Q: The binder covers a stretch of strands and neighbouring loops on a bacterial protein with a surface-adhesin protein E-like domain.

The target: MRQFLAIGILAFPFCAMANWSEYAVQPNGDVHFFDSSRIERQGNVVTVWTRVRYKTSIMAASSYQSRVRINCVDKSEAIVQSTFFSDREWEKPAMATNKNAKPAVPVQDKSPSARLMNLVCGL

The starting binder: EITISEEGLEEFVKGKKSGKYDKLFKLYRDENGRVRLEPNPDTSREEAYRIFTFFDFFSEEELEKLIQ

Folding the sequences together gives this model.
């Protein structure tokens, strides 16, 4: 019953599955992903879900998920939701979730955020 | 709006009670009854950043639940 993301063809039922694409690996071994199936676009602003798999667990936090709003013109980003997980695969119950949007900050050159911005803004 | 989950924090709470994180930071109630979070002197700047970022999700009341 639950089929999503129709591309206008009846060949296959719609499936609402995430598509986590790796876009950065930091020197410390942290790996960054974004969900290419859930990119929301409104004018110059792109909103996307991201994930980080930490190389080293600290305080039992082994992974992180966030919803990020990127302004493609201002080249800024704001975290609008964030969640810590105790496993590396985002499968265990969330440890803590913050839904308070943080202020937008400039995207720093040569950062994982810069790579994500270039990908989702087509820069 | 911040949501804290007892189930999701189970592994962290076990580690805290067992002293696993004592080499990284101290979380305690001072003489004025206030909860304090202090990274240890040997804790790296990257580690301290992650510790403070994690605890920014917690109110003082929630932090008190983590102190025995």
């Amino acid at each position: 019953m639950r089929q999503f993301l129709a591309i206008g063809i009846l060949a296959f039922p719609f499936c609402a599955m995430a598509n986590w694409s790796e876009y950065a690996v930091q020197p410390n071994g942290d790996v960054h992903f974004f969900d290419s199936s859930r990119i929301e676009r409104q004018g110059n602003v792109v909103t996307v879900w991201t994930r980080v798999r930490y190389k080293t667990s600290i305080m039992a936090a082994s992974s992180y998920q966030s919803r990020v709003r990127i302004n493609c013109v201002d080249k800024s980003e704001a975290i609008v939701q964030s969640t810590f997980f105790s496993d590396r695969e985002w499968e265990k119950p969330a440890m803590a979730t913050n839904k308070n949007a943080k202020p937008a900050v400039p995207v720093q050159d040569k950062s994982p955020s810069a790579r994500l911005m270039n990908l989702v803004c087509g820069l | 709006e911040i949501t804290i989950s007892e189930e999701g924090l189970e592994e962290f709470v076990k580690g805290k009670k067992s002293g696993k994180y004592d080499k990284l930071f101290k979380l305690y109630r001072d003489e004025n009854g206030r909860v304090r979070l202090e990274p240890n002197p040997d804790t790296s700047r990257e580690e301290a950043y992650r510790i403070f970022t994690f605890f920014d999700f917690f109110s003082e009341e929630e932090l008190e639940k983590l102190i025995q």

How do they meet?

A: The binder's first strand pairs with the target around T97, while its helices cover target I58, M59 and F84. Every structure and binding outcome here is computed, with nothing measured.

Q: Binder E46 hydrogen-bonds to target N28 near the like-charged D30, and binder F54 rests on target M59, F84 and M95. Is binding preserved, improved or reduced following E46Q + F54E?

A: Greatly reduced, in the prediction, with no reliable pose. Burying a charge among oily residues is probably costly, though the two changes aren't separated.

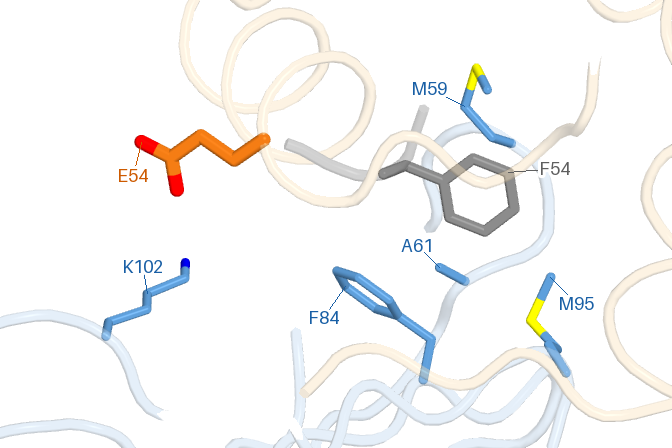
F54E, overlaid on the earlier pose near target M59, F84 and M95, with the old side chain gray, the new orange and target residues blue. In every panel, a dashed line is a polar contact in that particular model; the description keeps to bonds found in a majority of the models.

Q: Consider F12->Y, where the phenylalanine touches target M59. Does it raise, lower or preserve binding?

A: It lowers predicted binding sharply, leaving the placement uncertain. The added hydroxyl may lack room or a polar partner.

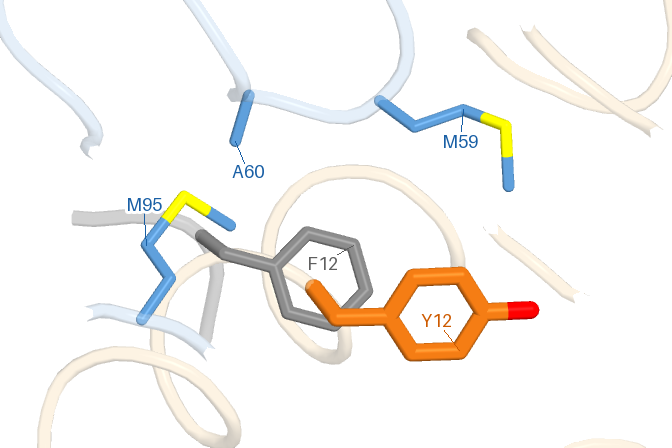
F12->Y beside target M59, A60 and M95.

Q: I2 contacts target N98, F12 target M59, and F54 target M59, F84 and M95. Is I2H + F12S + F54V bad news?

A: Yes, modelled binding suffers badly. H2 only grazes target T97, S12 hydrogen-bonds to target M59's backbone, and V54 misses target M95. Shrinking both aromatics plausibly removes too much nonpolar cover.

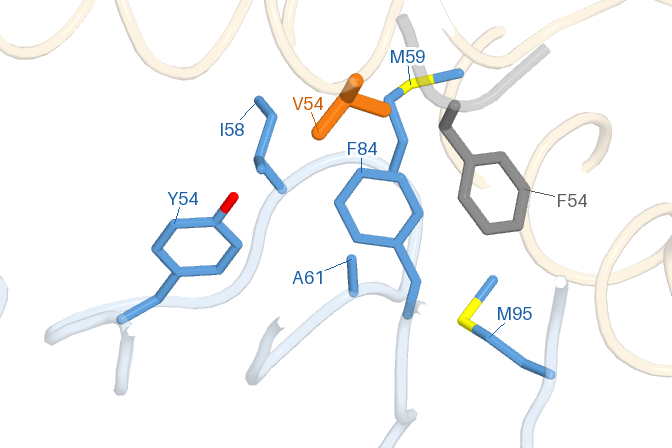
F54->V near target M59, F84 and M95.

Q: F55 also lies against target M59. What follows F55->Y?

A: Predicted binding is much reduced, and no dependable pose emerges. Again, a hydroxyl seems unwelcome beside this methionine.

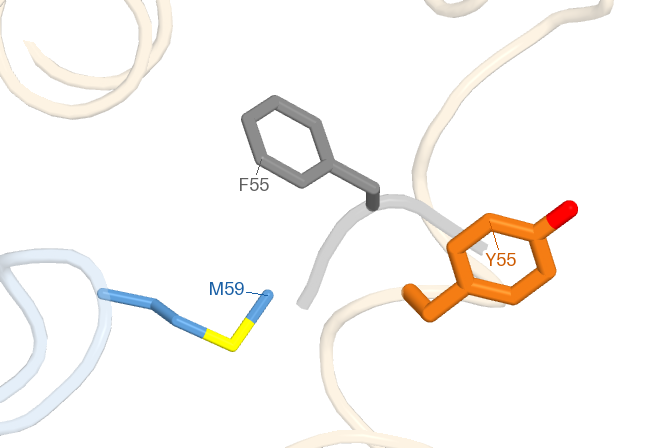
F55->Y beside target M59.

Q: G8 grazes target A94 and M95, and F55 meets target M59. R50 lies along target Y54 and I58, hydrogen-bonding to the backbone of T56 and A61. What does G8R + R50N + F55R do?

A: It lowers computed binding steeply, with no settled pose. Asparagine is probably too short for R50's bonds, and the new arginines put charge near methionines. Any of these could be responsible.

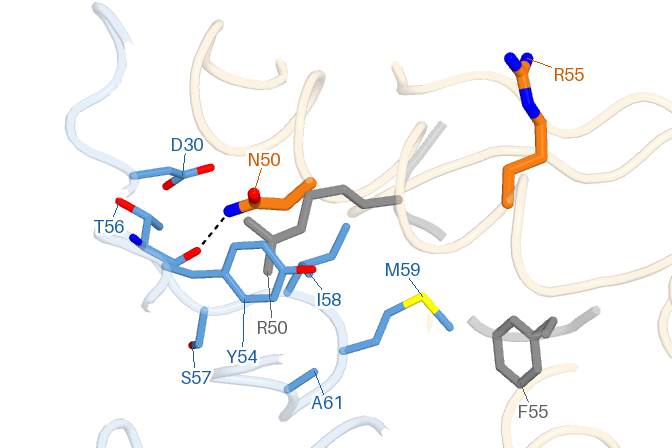
R50->N and F55->R near target T56, I58, M59 and A61.

Q: E11 touches target A60, E47 touches target I58, and R50 holds that same loop. Does E11L + E47K + R50Q hurt?

A: Yes, heavily, by the prediction, and the binder has no clear placement. Losing R50 is a suspect shared with the previous trial, but neither isolates it.

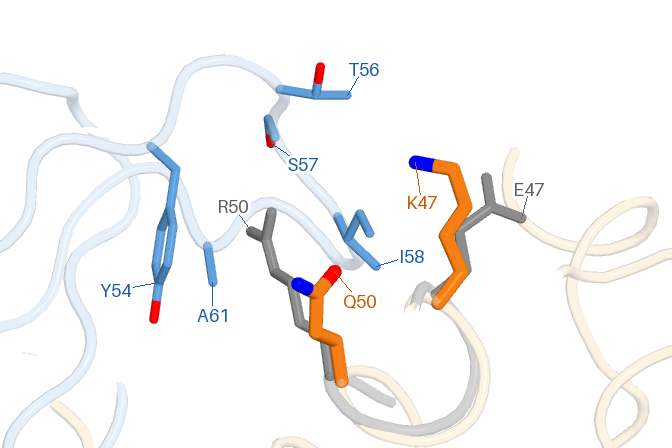
R50->Q and E47->K, overlaid on the earlier pose near target Y54, T56 and I58.

Q: F54 sits on target M59, F84 and M95. Is binding preserved, improved or reduced following F54->L?

A: Improved, as modelled, so this becomes the working design. Leucine keeps target M59 and F84, while binder E11 and F12 now reach target M95. A smaller nonpolar side chain may let its neighbours settle closer.

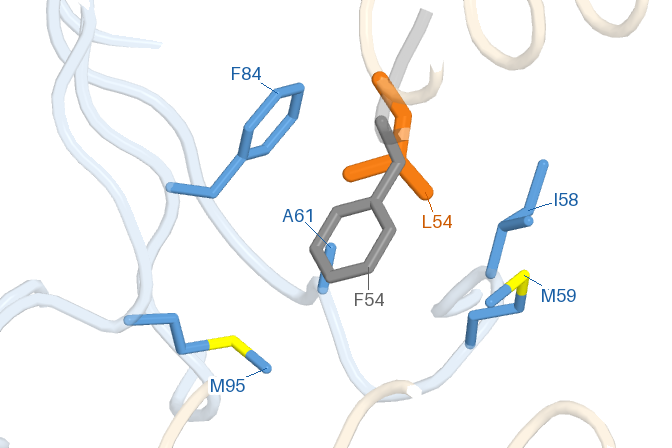
F54->L among target M59, F84 and M95.

Q: Consider T53->G, where threonine now meets target Y64 and F84. Which way does binding go?

A: Far down in the prediction, without a trustworthy pose. Glycine removes the side chain facing those rings and may also loosen the helix.

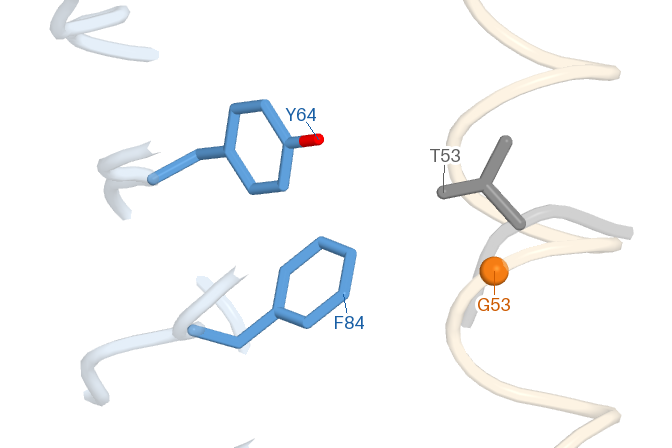
T53->G beside target Y64 and F84.

Q: G15 skims target M59, T53 touches target Y64 and F84, and F55 rests on target M59. Is G15L + T53Y + F55V bad news?

A: Yes, expected binding falls a long way. L15 reaches target M59 and A60, but Y53 loses target F84 and V55 has no lasting contact. The new packing apparently cannot replace the old.

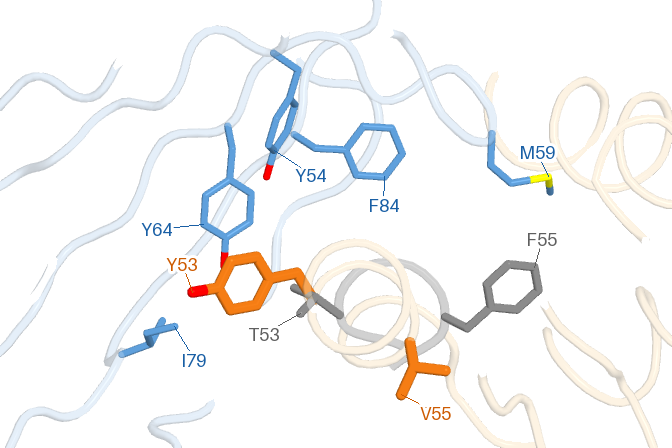
T53->Y and F55->V near target M59, Y64 and F84.

Q: I2 lies on target N98, G8 brushes target M95, and E47 now has no stable contact. What follows I2K + G8T + E47A?

A: Predicted binding improves, and all three enter the working design. K2 keeps target N98, T8 rests on target M95, and A47 meets target I58. Binder R50 also gains target F84, and L54 target A61. Snugger packing may explain it, though no single change can take credit.

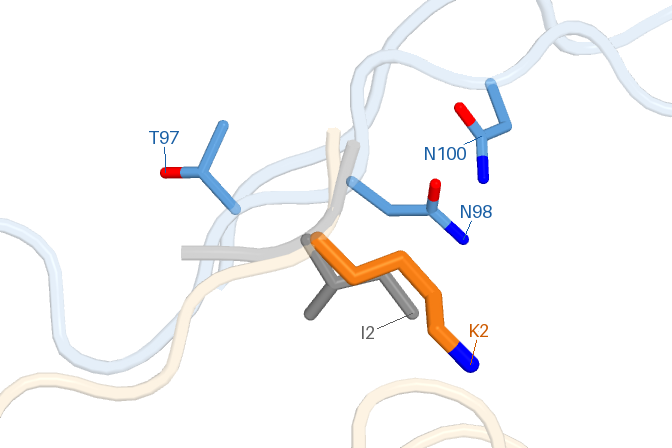
I2->K near target T97, N98 and N100.

Q: F12 now touches target M59 and M95. Does F12->L raise, lower or preserve binding?

A: It roughly preserves it in the model, so the working design keeps F12. Leucine loses target M95 but still covers M59, suggesting that nonpolar character matters more here than a ring.

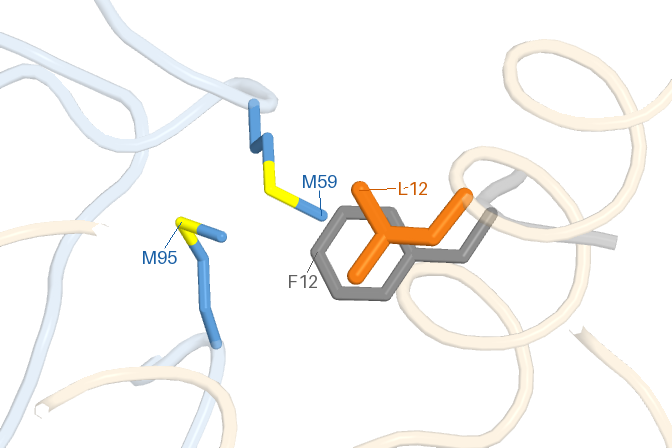
F12->L beside target M59 and M95.

Q: R50 has its backbone bonds and touches target Y54, I58 and F84, while L54 contacts target M59, A61 and F84. Does R50S + L54I hurt?

A: Yes, computed binding drops greatly. S50 retains only target I58, whereas binder I54 covers target I58, M59 and F84. That points toward the lost arginine, although isoleucine's branching could contribute.

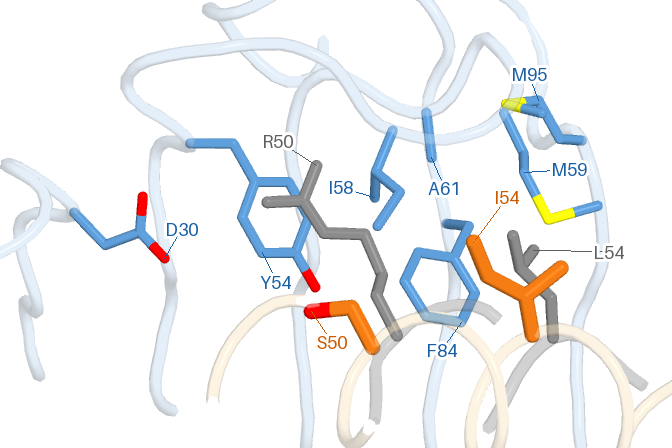
R50->S and L54->I near target Y54, I58, M59 and F84.

Q: T3 pairs with target T97, backbone to backbone. Is binding preserved, improved or reduced following T3->Y?

A: Predicted to be about preserved, and the change isn't kept. Tyrosine maintains the bond and leans on target T97. A backbone interaction probably leaves the side chain fairly free.

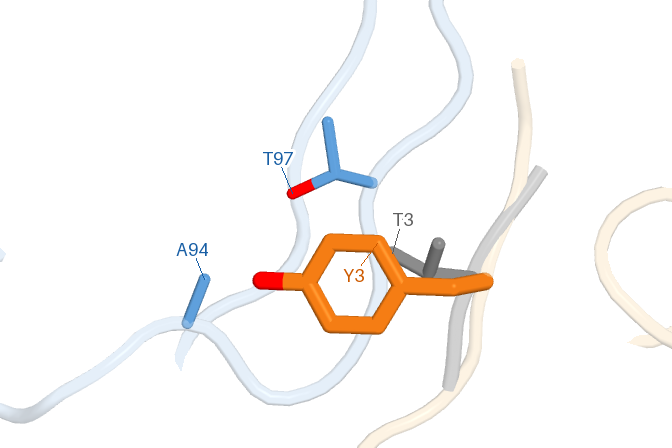
T3->Y near target A94 and T97.

Q: Consider I4->W, where isoleucine only skims target M95 and A96. What does it do?

A: It leaves modelled binding about level, so I4 stays. Tryptophan presses against both, but binder E1, T3 and S5 lose their backbone pairing with the target. Added packing may offset the lost bonds.

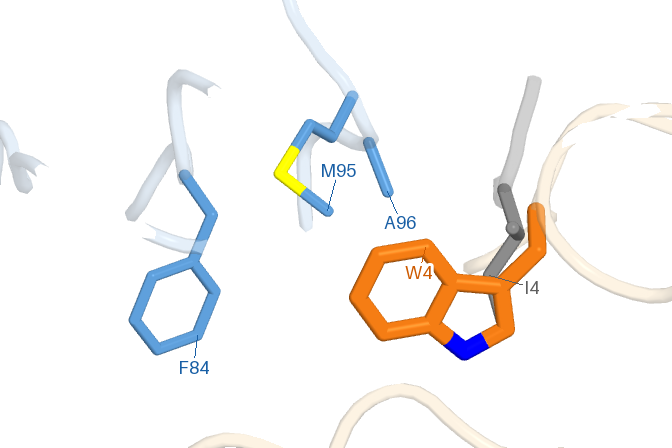
I4->W near target F84, M95 and A96.

Q: T3 bonds to target T97, A47 touches target I58, and F57 spans target S82, F84 and A96 through N98. Is T3V + A47E + F57A bad news?

A: No, the prediction is about neutral, and the working design stands. V3 and E47 keep those contacts, A57 hardly reaches the target, and binder D56 gains a hydrogen bond to target N98. The contacts don't clearly explain why losing the ring costs so little.

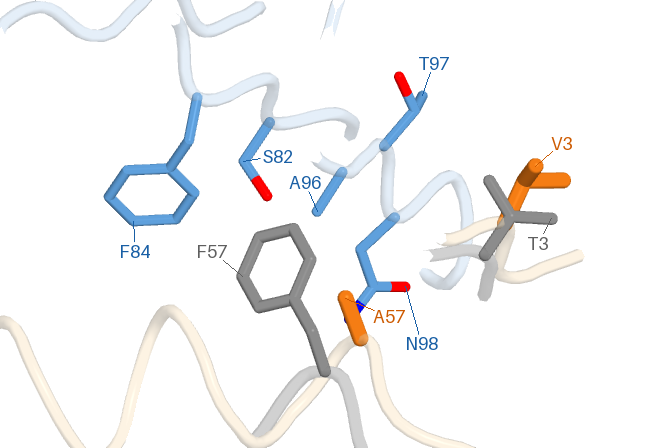
F57->A and T3->V near target S82, F84, T97 and N98.

Q: I51 lies against target I58 and M59. What follows I51->Q?

A: A large predicted reduction, with no convincing pose. A polar amide probably fits poorly against these greasy side chains.

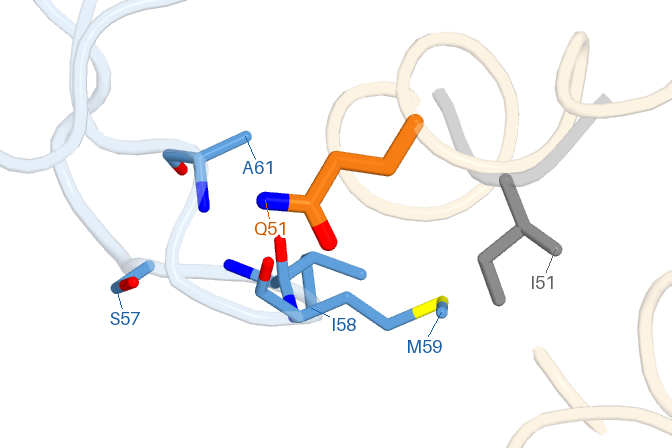
I51->Q, overlaid on the earlier pose near target I58 and M59.

Q: L54 contacts target M59, A61 and F84. Does L54->Y raise, lower or preserve binding?

A: It lowers computed binding greatly. Tyrosine still meets target M59 and F84 but not A61, and binder R50 loses target F84. Since leucine also beat phenylalanine, this spot seems to prefer less bulk, and the hydroxyl may add a burial cost.

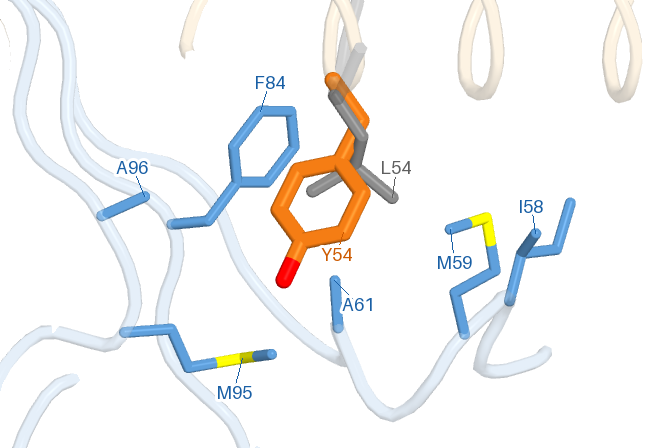
L54->Y among target M59, A61 and F84.

Q: F25 touches target M59, T53 target F84, and F57 the target's strands from S82 and F84 across to N98. Does F25Y + T53I + F57Y hurt?

A: Yes, severely, in the model. Most contacts persist and Y57 hydrogen-bonds to target S82, though binder R50 loses target F84 and L54 loses target A61. Another hydroxyl near target M59 is one possible cause, but the contacts don't settle it.

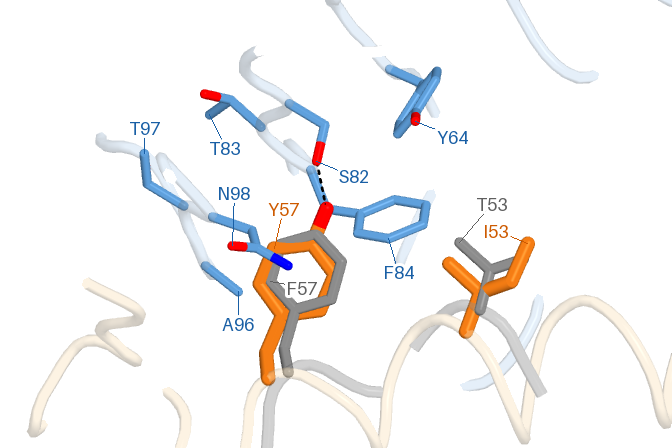
F57->Y and T53->I near target Y64, S82 and F84.

Q: S5 pairs with target M95 through the backbone, and Y49 has no consistent target contact. Is binding preserved, improved or reduced following S5A + Y49E?

A: Improved, according to the prediction, and both are kept. A5 holds the bond and adds packing on target M95, while E49 stays clear of the target. Alanine's methyl may suit the methionine, but an indirect effect of E49 remains possible.

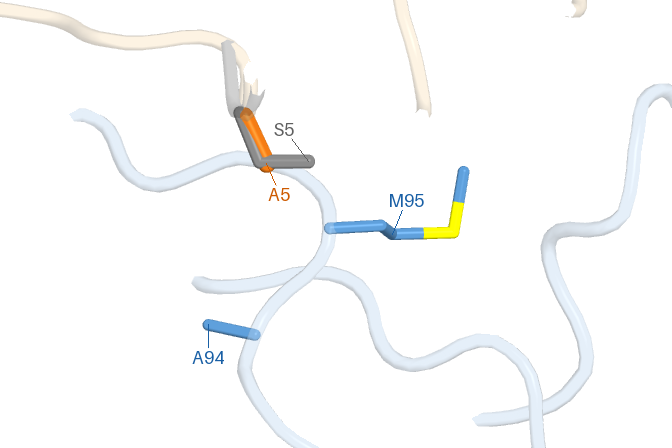
S5->A beside target A94 and M95.

Q: Which design comes out best overall?

A: This last one, carrying I2K + S5A + G8T + E47A + Y49E + F54L. Its predicted binding is far better than the starting binder's, and its confidently modelled interface includes a salt bridge from binder D56 to target K102.

Its sequence: EKTIAEETLEEFVKGKKSGKYDKLFKLYRDENGRVRLEPNPDTSREAAERIFTLFDFFSEEELEKLIQ

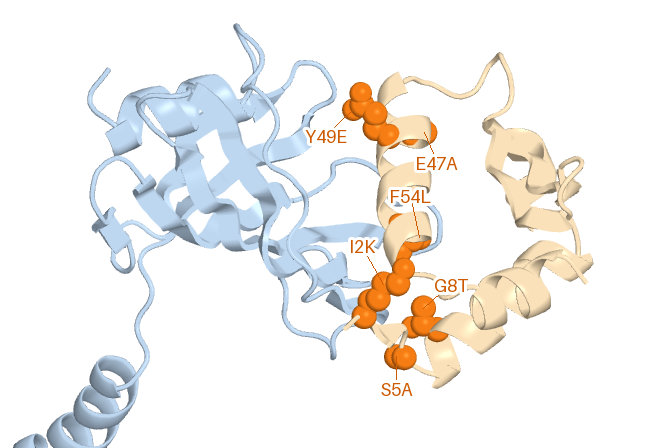
The final complex, with the target pale blue, the binder pale orange and side chains that differ from the start as orange spheres.

Q: What does this target want from a binder?

A: The predictions favor nonpolar cover over target I58, M59, F84 and M95. On the binder, that means leucine at 54, phenylalanine or leucine at 12, isoleucine at 51 and phenylalanine at 55. They favor keeping T53 against target F84 and R50 bonded to the target's loop backbone, although R50 is only ever changed in combination.

The binder's first strand pairs with the target's backbone and tolerates varied side chains at 3 and 4, and even F57 can go in one combination. A5 and T8 appear to suit target M95, though each arrives with other changes. The predictions disfavor tyrosine at 12, 54 or 55, glutamine at 51, glycine at 53 and probably any charge buried in the oily patch.